# Shaping a minibinder against an M24 metallopeptidase

## The starting interface

The target is an M24 family metallopeptidase from an unclassified Paenibacillus, possibly one domain of it. The binder has 76 residues. All structures and binding effects here are computed, not measured.

Target sequence: MASGIRSSYPHGEASHKEIERGDTVILDFGATYEGYVSDITRTIAVGQPDSRLDDSYYLVLEAQKAGLRAIRSGMKSKELDSIIRAPFIREGMNAHFTHGAGHSIGLDIHEAPYISSRSEHKFAEHTIMTIEPGLYFQGVGGVRIEDDVLVKSEDNCTLSKSPKSDLLVLPFY

Starting binder: MRLEVRLDGSDEWVDISDLLPEEFLDLARADKQHMSLHFGNGGEVPVDFDDLFRRPDGDPVTRTVNGKPIQMRVVR

Predicted structure:
């Protein structure tokens, strides 16, 4: 549920905070092509970002890349979840990661299986999974980076190639 | 083809096409697409890609979040 479960969805309440210099914007792109769905998230900044959000961007990037490198068929969901969360635990930020680390995509944008700390489910070869860690700070903002990955036995194939190495900053005057 | 965004308080359009894969922009011409903007405190702004991609070159879509306009356009 890409539009219904957003990073700063504080239990259903819409914020009335105006866009300010230093905010982040989470861009969530979805598409359907020839019967399958994709789901891609990137985070950008409005002017020079708040330092916590800037630091969080690169921590989320580290976590996301760790998940992309690790996923294989036969791996348990909870093993992948642990790998993705490790940078957050290391930096004492795990409490700010408040949603699942990813889900399957098929005919629907959100299908089981899901990446969770409690799931013994093993990923199947040829499944397309999202890997979408995020960090969120109530009243401040959040960061999420999401890619789609085709699961294989010996490796995997990240399907989305959008740049993410640096936090893109929109001018805001 | 470029997808550009401009926020209130800026005279500059920023090309965000690189955030989308090249194949994704081609898919946007062939199939339904959506984009959602989630601002740091829970604001969500859905964008209808079908409408956006049907508009004349450079003709913007405007949305408002908390009283501030956000504009998007396709430049061909």
């Amino acid at each position: 549920m890409a539009s219904g479960i957003r990073s700063s969805y504080p239990h259903g309440e819409a914020s009335h905070k105006e866009i300010e210099r230093g905010d982040t914007v989470i861009l969530d792109f979805g598409a359907t092509y020839e019967g399958y769905v994709s789901d891609i998230t990137r985070t950008i900044a409005v002017g020079q970002p708040d330092s916590r959000l800037d630091d969080s961007y690169y921590l989320v990037l580290e976590a996301q890349k760790a998940g992309l490198r690790a996923i294989r068929s036969g791996m348990k969901s909870k093993e992948l979840d642990s790998i993705i969360r490790a940078p957050f635990i290391r930096e004492g930020m795990n409490a700010h990661f408040t949603h699942g680390a990813g889900h399957s995509i098929g005919l629907d944008i959100h299908e089981a299986p899901y990446i969770s700390s409690r799931s013994e489910h093993k990923f199947a070869e040829h499944t397309i999974m999202t890997i979408e860690p995020g960090l969120y700070f109530q009243g401040v903002g959040g960061v999420r980076i999401e890619d789609d990955v085709l699961v294989k036995s010996e490796d995997n194939c990240t399907l989305s190639k959008s740049p993410k190495s640096d936090l893109l900053v929109l001018p805001f005057y | 083809m470029r997808l550009e965004v401009r926020l209130d308080g800026s005279d500059e359009w920023v090309d965000i096409s690189d955030l989308l894969p090249e194949e994704f922009l081609d898919l946007a011409r062939a199939d339904k697409q959506h984009m959602s903007l989630h601002f740091g405190n829970g604001g969500e702004v859905p964008v209808d890609f079908d409408d956006l991609f049907r508009r004349p070159d450079g003709d913007p879509v405007t949305r408002t979040v908390n009283g501030k306009p956000i504009q998007m356009r396709v430049v061909r």

Binder residues 32 to 40 run alongside a target strand, making backbone hydrogen bonds to the target's Thr32, Gly30, Asp28, Ile26 and Thr24. The binder's Leu19, Leu20 and Phe24 lie nearby, while its Leu7, Glu12 and Val14 meet the target's C-terminal tail.

Each step edits the binder and is compared with the baseline, the best design so far.

## The paired strand and neighboring loops

Step 1. What is the expected affinity change for L19K+L37R?

Result: A large decrease. Binder Leu19 packs against target Arg42 and Leu168, and binder Leu37 against target Val25 and Leu27. With both charged, the variant has no reliable placement, plausibly because these greasy sites offer little compensation for burying a charge.

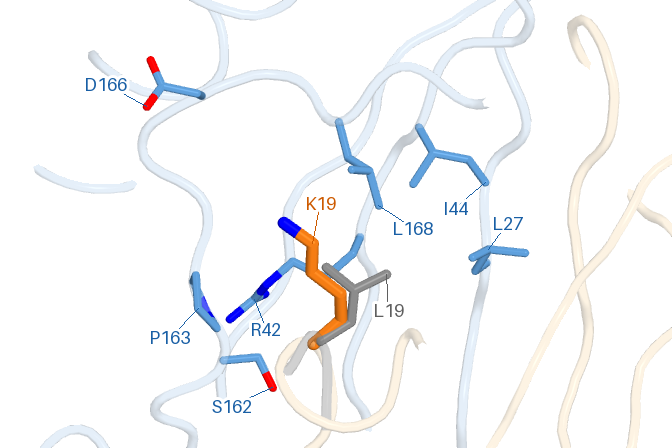
L19K near target Arg42 and Leu168, with old side chains gray, new ones orange and target residues blue. Throughout, dashed lines are the polar contacts of just the one model drawn; the discussion ignores those that don't recur across predictions.

Step 2. Does S10E+L20D+A30V+S36D raise predicted binding?

Result: It doesn't; it lowers it sharply, and the pose becomes uncertain. Binder positions 10 and 30 only graze the target. Likelier causes are the aspartates: one replaces a leucine resting on target Phe29, and the other sits where the binder pairs with target Asp28, a like charge.

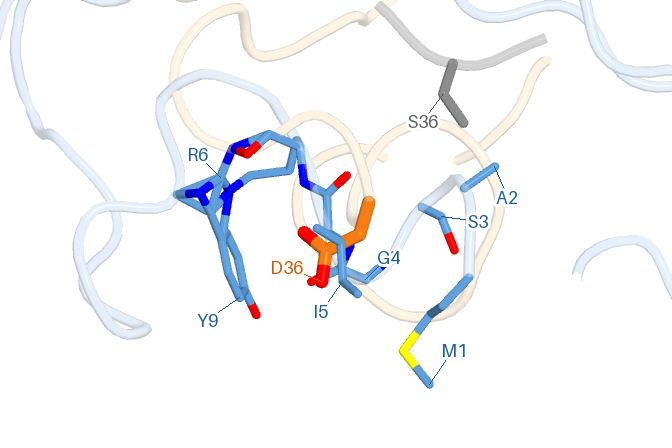
S36D overlaid on the baseline pose, near target Ser3 and Arg6.

Step 3. Is G9I+L20N predicted to bind worse?

Result: Yes, far worse, with no dependable pose. Binder Gly9 merely brushes target Tyr173, whereas Leu20 covers target Phe29. An uncharged polar residue may suit that ring no better than aspartate, though replacing a flexible loop glycine could also contribute.

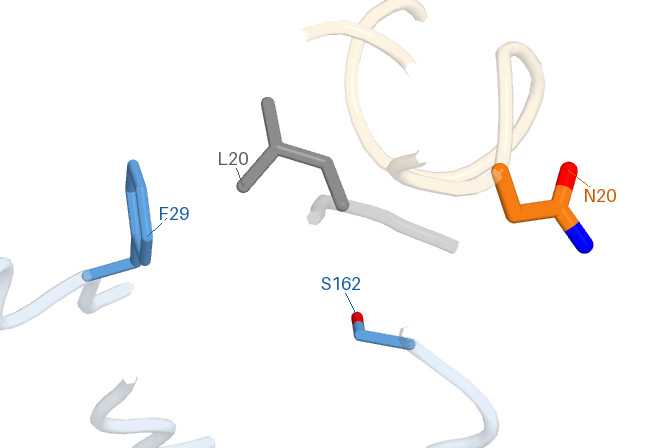
L20N overlaid on the baseline pose, near target Phe29 and Ser162.

Step 4. After S10G+S36A, how well does this binder bind?

Result: Probably about as well as before. Binder Ala36 keeps the backbone bond to target Asp28, so the serine hydroxyl seems dispensable. Position 10 gives up only a marginal touch on the target's tail. The baseline remains the starting design.

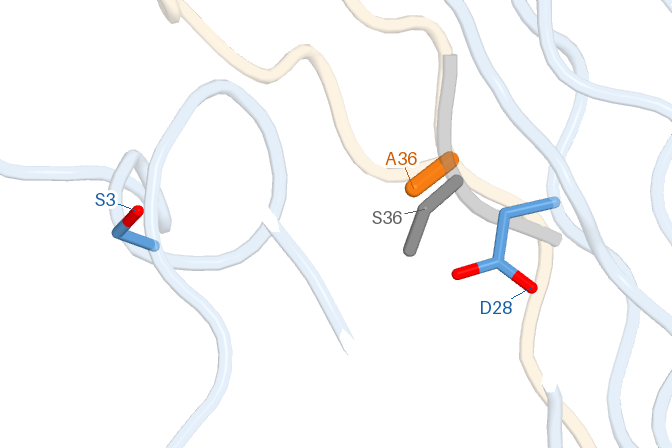
S36A beside target Ser3 and Asp28.

Step 5. Is D18P+K32F+S36T+L37M predicted to help, hurt or be neutral?

Result: It helps, and becomes the baseline. The edited residues keep their partners, so contacts alone don't explain the gain. Binder Pro18 may stiffen the loop against target Pro163, threonine suits a strand, and Met37 offers flexible packing on target Val25 and Leu27.

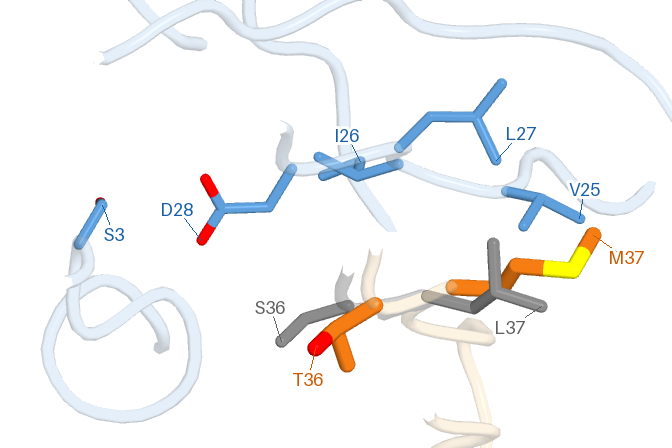
L37M and S36T along target Val25, Leu27 and Asp28.

## The target's tail and the Tyr33 surface

Step 6. What is the expected affinity change for L7F+E12D+F32K+Q33I?

Result: A decrease, so the baseline stays. Binder Leu7 reaches target Val46, Leu170 and Phe172, but the rigid Phe7 keeps only Leu170. The shorter Asp12 trades packing on target Pro171 for a hydrogen bond to Tyr173. These losses may outweigh a new contact between binder Lys32 and target Tyr33.

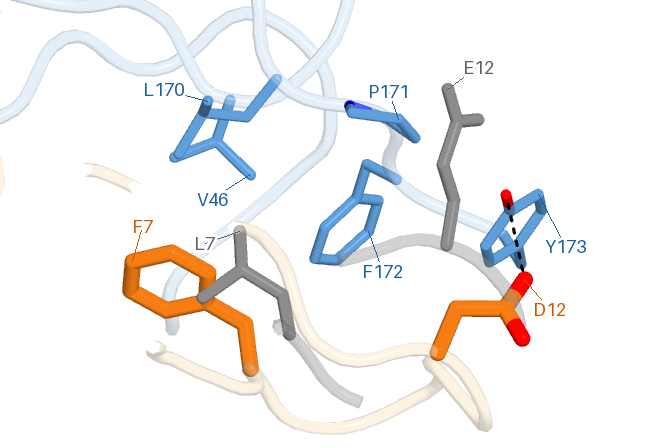
L7F and E12D beside target Val46, Leu170, Pro171 and Tyr173.

Step 7. Does G9D+E23D raise predicted binding?

Result: It doesn't; binding is flat and the baseline stands. Shortening binder Glu23 removes its packing on target Tyr33 and its hydrogen bond to Ser38, while Asp9 makes no lasting contact. Those interactions appear to contribute little.

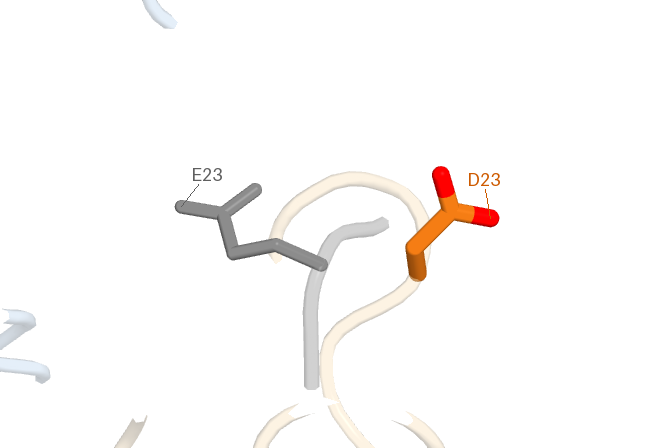
E23D, with the baseline binder overlaid on the variant's pose.

Step 8. Is L7A+L19A+E23D+F24L predicted to bind worse?

Result: Yes, much worse, and no trustworthy pose emerges. Since E23D was tolerated in step 7, suspicion falls on the shrunken hydrophobic residues. Binder Leu7 and Leu19 both meet the target's tail, and Phe24 covers target Phe29, Gly30 and Ala31.

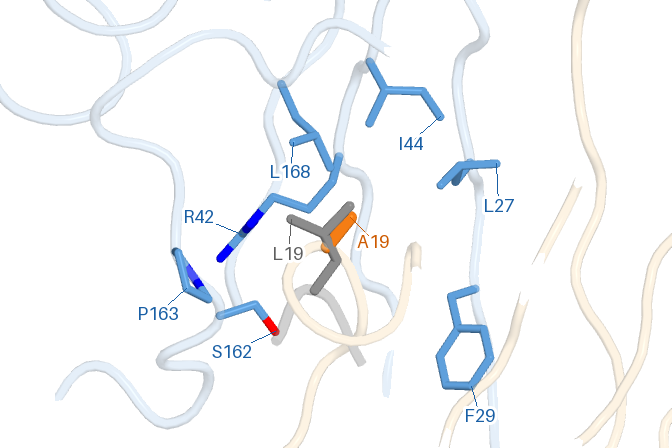
L19A among target Phe29, Arg42 and Leu168.

Step 9. After F24Y+H34N, how well does this binder bind?

Result: Probably about as well as before, so neither edit is kept. Binder Tyr24 retains only target Ala31 as a packing partner, yet an aromatic ring may suffice. Binder Asn34 loses histidine's packing on target Gly30 but preserves the backbone bond.

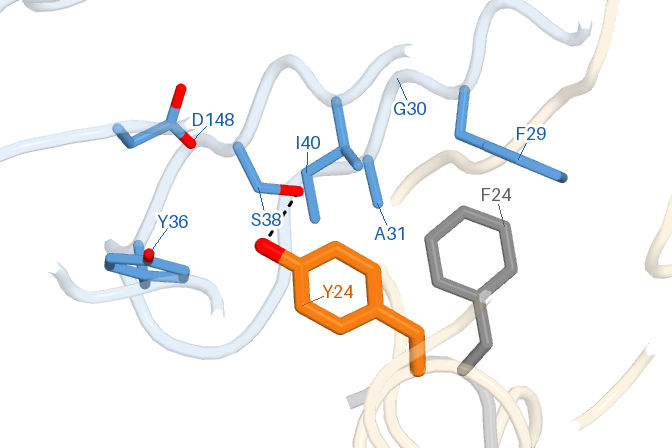
F24Y near target Phe29, Gly30 and Ala31.

## The ends of the strand and the flanking loops

Step 10. Is G40M+E44W predicted to help, hurt or be neutral?

Result: It hurts, despite new contacts. Binder Met40 reaches target Ile26, Tyr136, Gly141 and Gly142, and Trp44 meets target Tyr9 and Pro10. Meanwhile, binder Met35 and His38 lose packing on target Leu27 and Ile26, suggesting that the added bulk disturbs the paired strand.

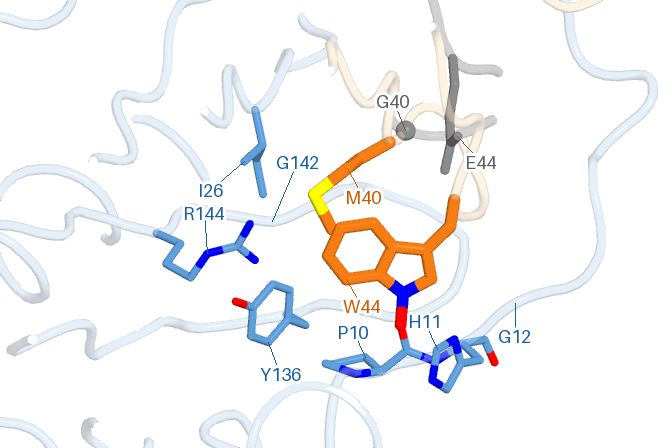
G40M and E44W near target Pro10, Ile26 and Tyr136.

Step 11. What is the expected affinity change for L19N+F24S+N41T+K68H?

Result: A large decrease. Binder Asn19 loses the packing on target Leu168 and the backbone bond to Ser162, and Ser24 has no stable contact. Binder Thr41 drops a hydrogen bond to target Lys17, while His68 moves from target Glu18 to Ile19 and Phe172. Lost hydrophobic coverage is a likely cause.

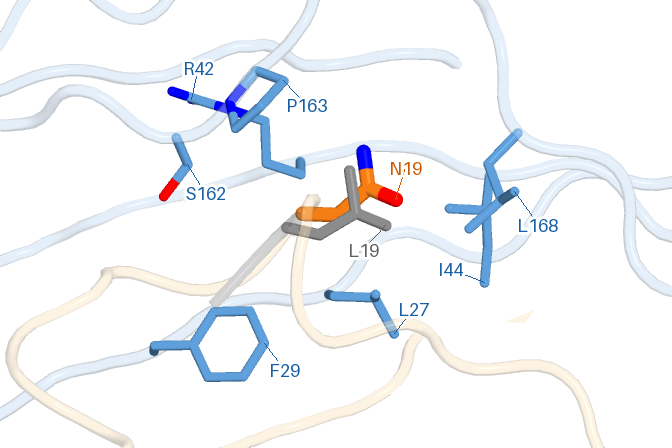
L19N near target Ser162, Pro163 and Leu168.

Step 12. Does E12F+E23Y+F32L+M35I raise predicted binding?

Result: It doesn't; it lowers it. The new binder rings at 12 and 23 only retain existing partners, target Pro171 and Tyr33, and the bond to Ser38 disappears. Binder Leu32 loses the backbone bond to target Thr32. Branched Ile35 keeps target Phe29 but misses Leu27. No single loss clearly accounts for the drop.

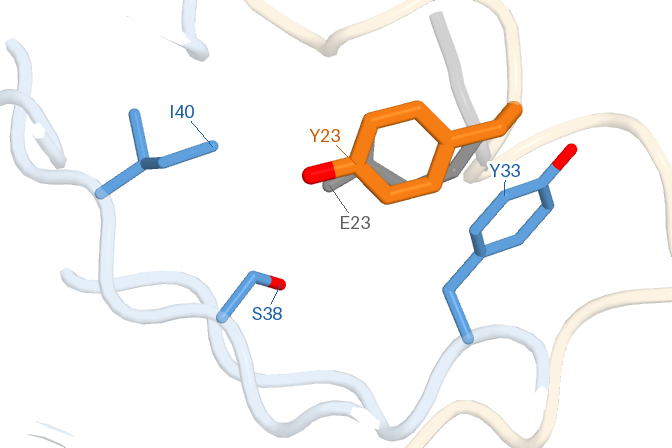
E23Y beside target Tyr33, Ser38 and Ile40.

Step 13. Is D8Y+N41Y predicted to bind worse?

Result: Yes, worse, and the step 5 design remains the baseline. Binder Tyr8 gains packing and a hydrogen bond at target Ile19. Tyr41 still touches target Lys17 but loses asparagine's hydrogen bond to its backbone, which may need a compact amide.

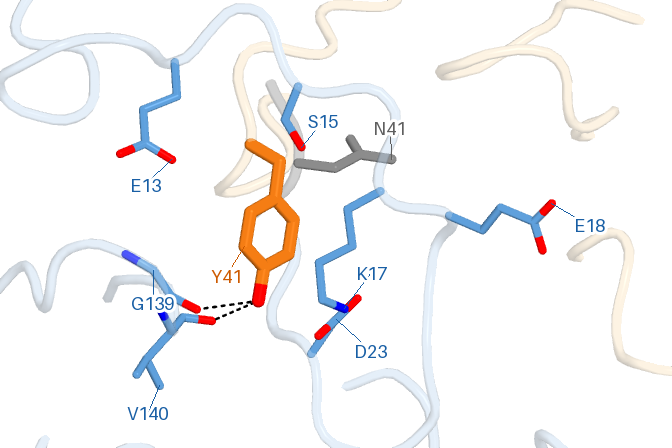
N41Y near target Ser15, Lys17 and Glu18.

## The tail surface and the strand edge

Step 14. After V14K+F32Q, how well does this binder bind?

Result: Probably better than before, making this the baseline. Binder Lys14 keeps valine's contacts with target Leu170 and Pro171 and adds Leu168. Its long hydrocarbon stem can plausibly pack while the charge stays in water. Binder Gln32 loses the backbone bond to target Thr32, and neither edit is tested alone.

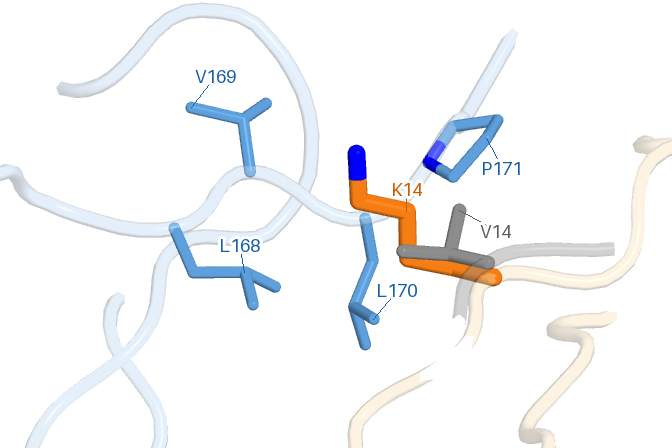
V14K along target Leu168, Leu170 and Pro171.

Step 15. Is Q33L+H34V predicted to help, hurt or be neutral?

Result: It helps, and both edits carry forward. Binder Leu33 gives target Ala31 a nonpolar partner, and Val34 keeps the backbone pairing with target Gly30. Binder Gln32 now bonds to the backbone of target Thr32, so valine's preference for strands may be steadying this stretch.

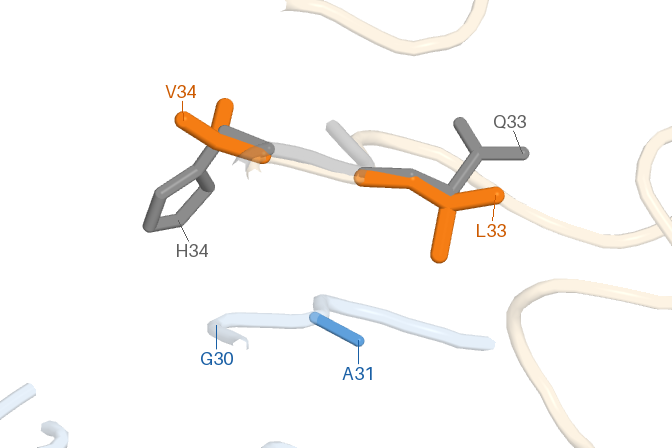
H34V and Q33L beside target Gly30 and Ala31.

Step 16. What is the expected affinity change for L25F+D31E+G40A+F49L?

Result: An increase, giving a new baseline. Where glycine made only glancing contact, binder Ala40 packs on target Asp23 and makes a backbone hydrogen bond to Tyr9. A methyl group may fit where methionine crowds. Binder Glu31 keeps its hold on target Thr32, while Phe25 and Leu49 have little or no target contact, so any effect of theirs is probably indirect.

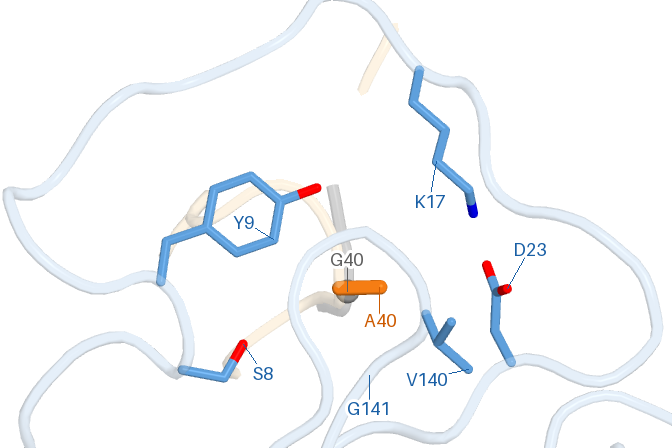
G40A near target Tyr9 and Asp23.

Step 17. Does K14L+I16Q+L19R+G42D raise predicted binding?

Result: It doesn't; it lowers it greatly, leaving no reliable pose. Binder Lys14 lies across the target's tail, while Ile16 and Gly42 scarcely reach the target. Arg19 would replace a leucine packed against target Phe29, Arg42 and Leu168, setting like charges together. Every variant replacing Leu19 fares far worse, although each includes other edits.

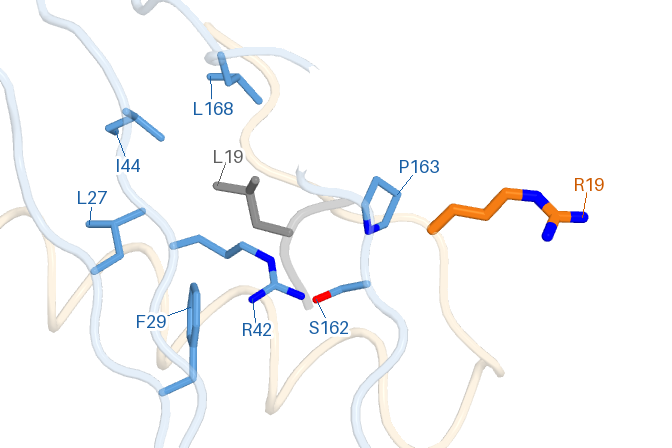
L19R overlaid on the baseline pose, near target Phe29, Arg42 and Leu168.

## What this target wants

The step 16 design is the best overall, with a confidently modelled interface and far better predicted binding than the start. It carries V14K+D18P+L25F+D31E+K32Q+Q33L+H34V+S36T+L37M+G40A+F49L.

Final binder: MRLEVRLDGSDEWKDISPLLPEEFFDLARAEQLVMTMHFANGGEVPVDLDDLFRRPDGDPVTRTVNGKPIQMRVVR

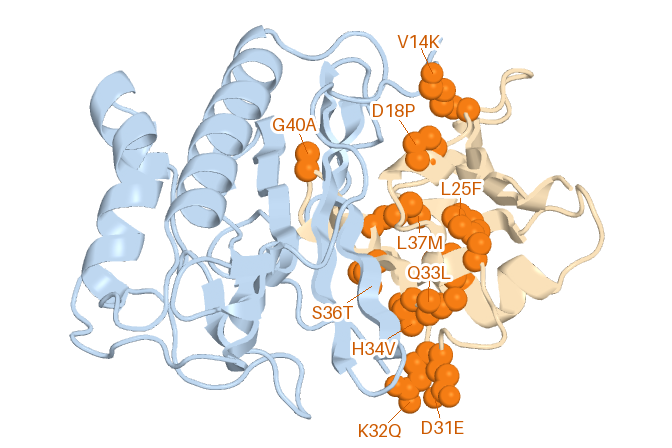
The final complex, with the target pale blue, the binder pale orange and side chains that differ from the start as orange spheres.

The predictions favor a binder strand paired with the target's backbone from Ile26 to Thr32. Strand-friendly valine and threonine suit binder positions 34 and 36, with nonpolar residues at 33, 35 and 37 facing target Ala31, Phe29, Leu27 and Val25. Where the strand ends, they favor a small alanine at 40 and a hydrogen-bonding asparagine at 41.

Beside the strand, they favor leucines at binder positions 19 and 20 and an aromatic ring at 24. Against the target's tail, they favor Leu7 and a long side chain such as lysine at 14.

Because edits come in groups, these preferences are inferences. The predictions argue against polar or charged residues at binder positions 19, 20 and 37, against shrinking 7, 19 or 24, and against bulky additions at 40 and 41, even when the variant gains contacts.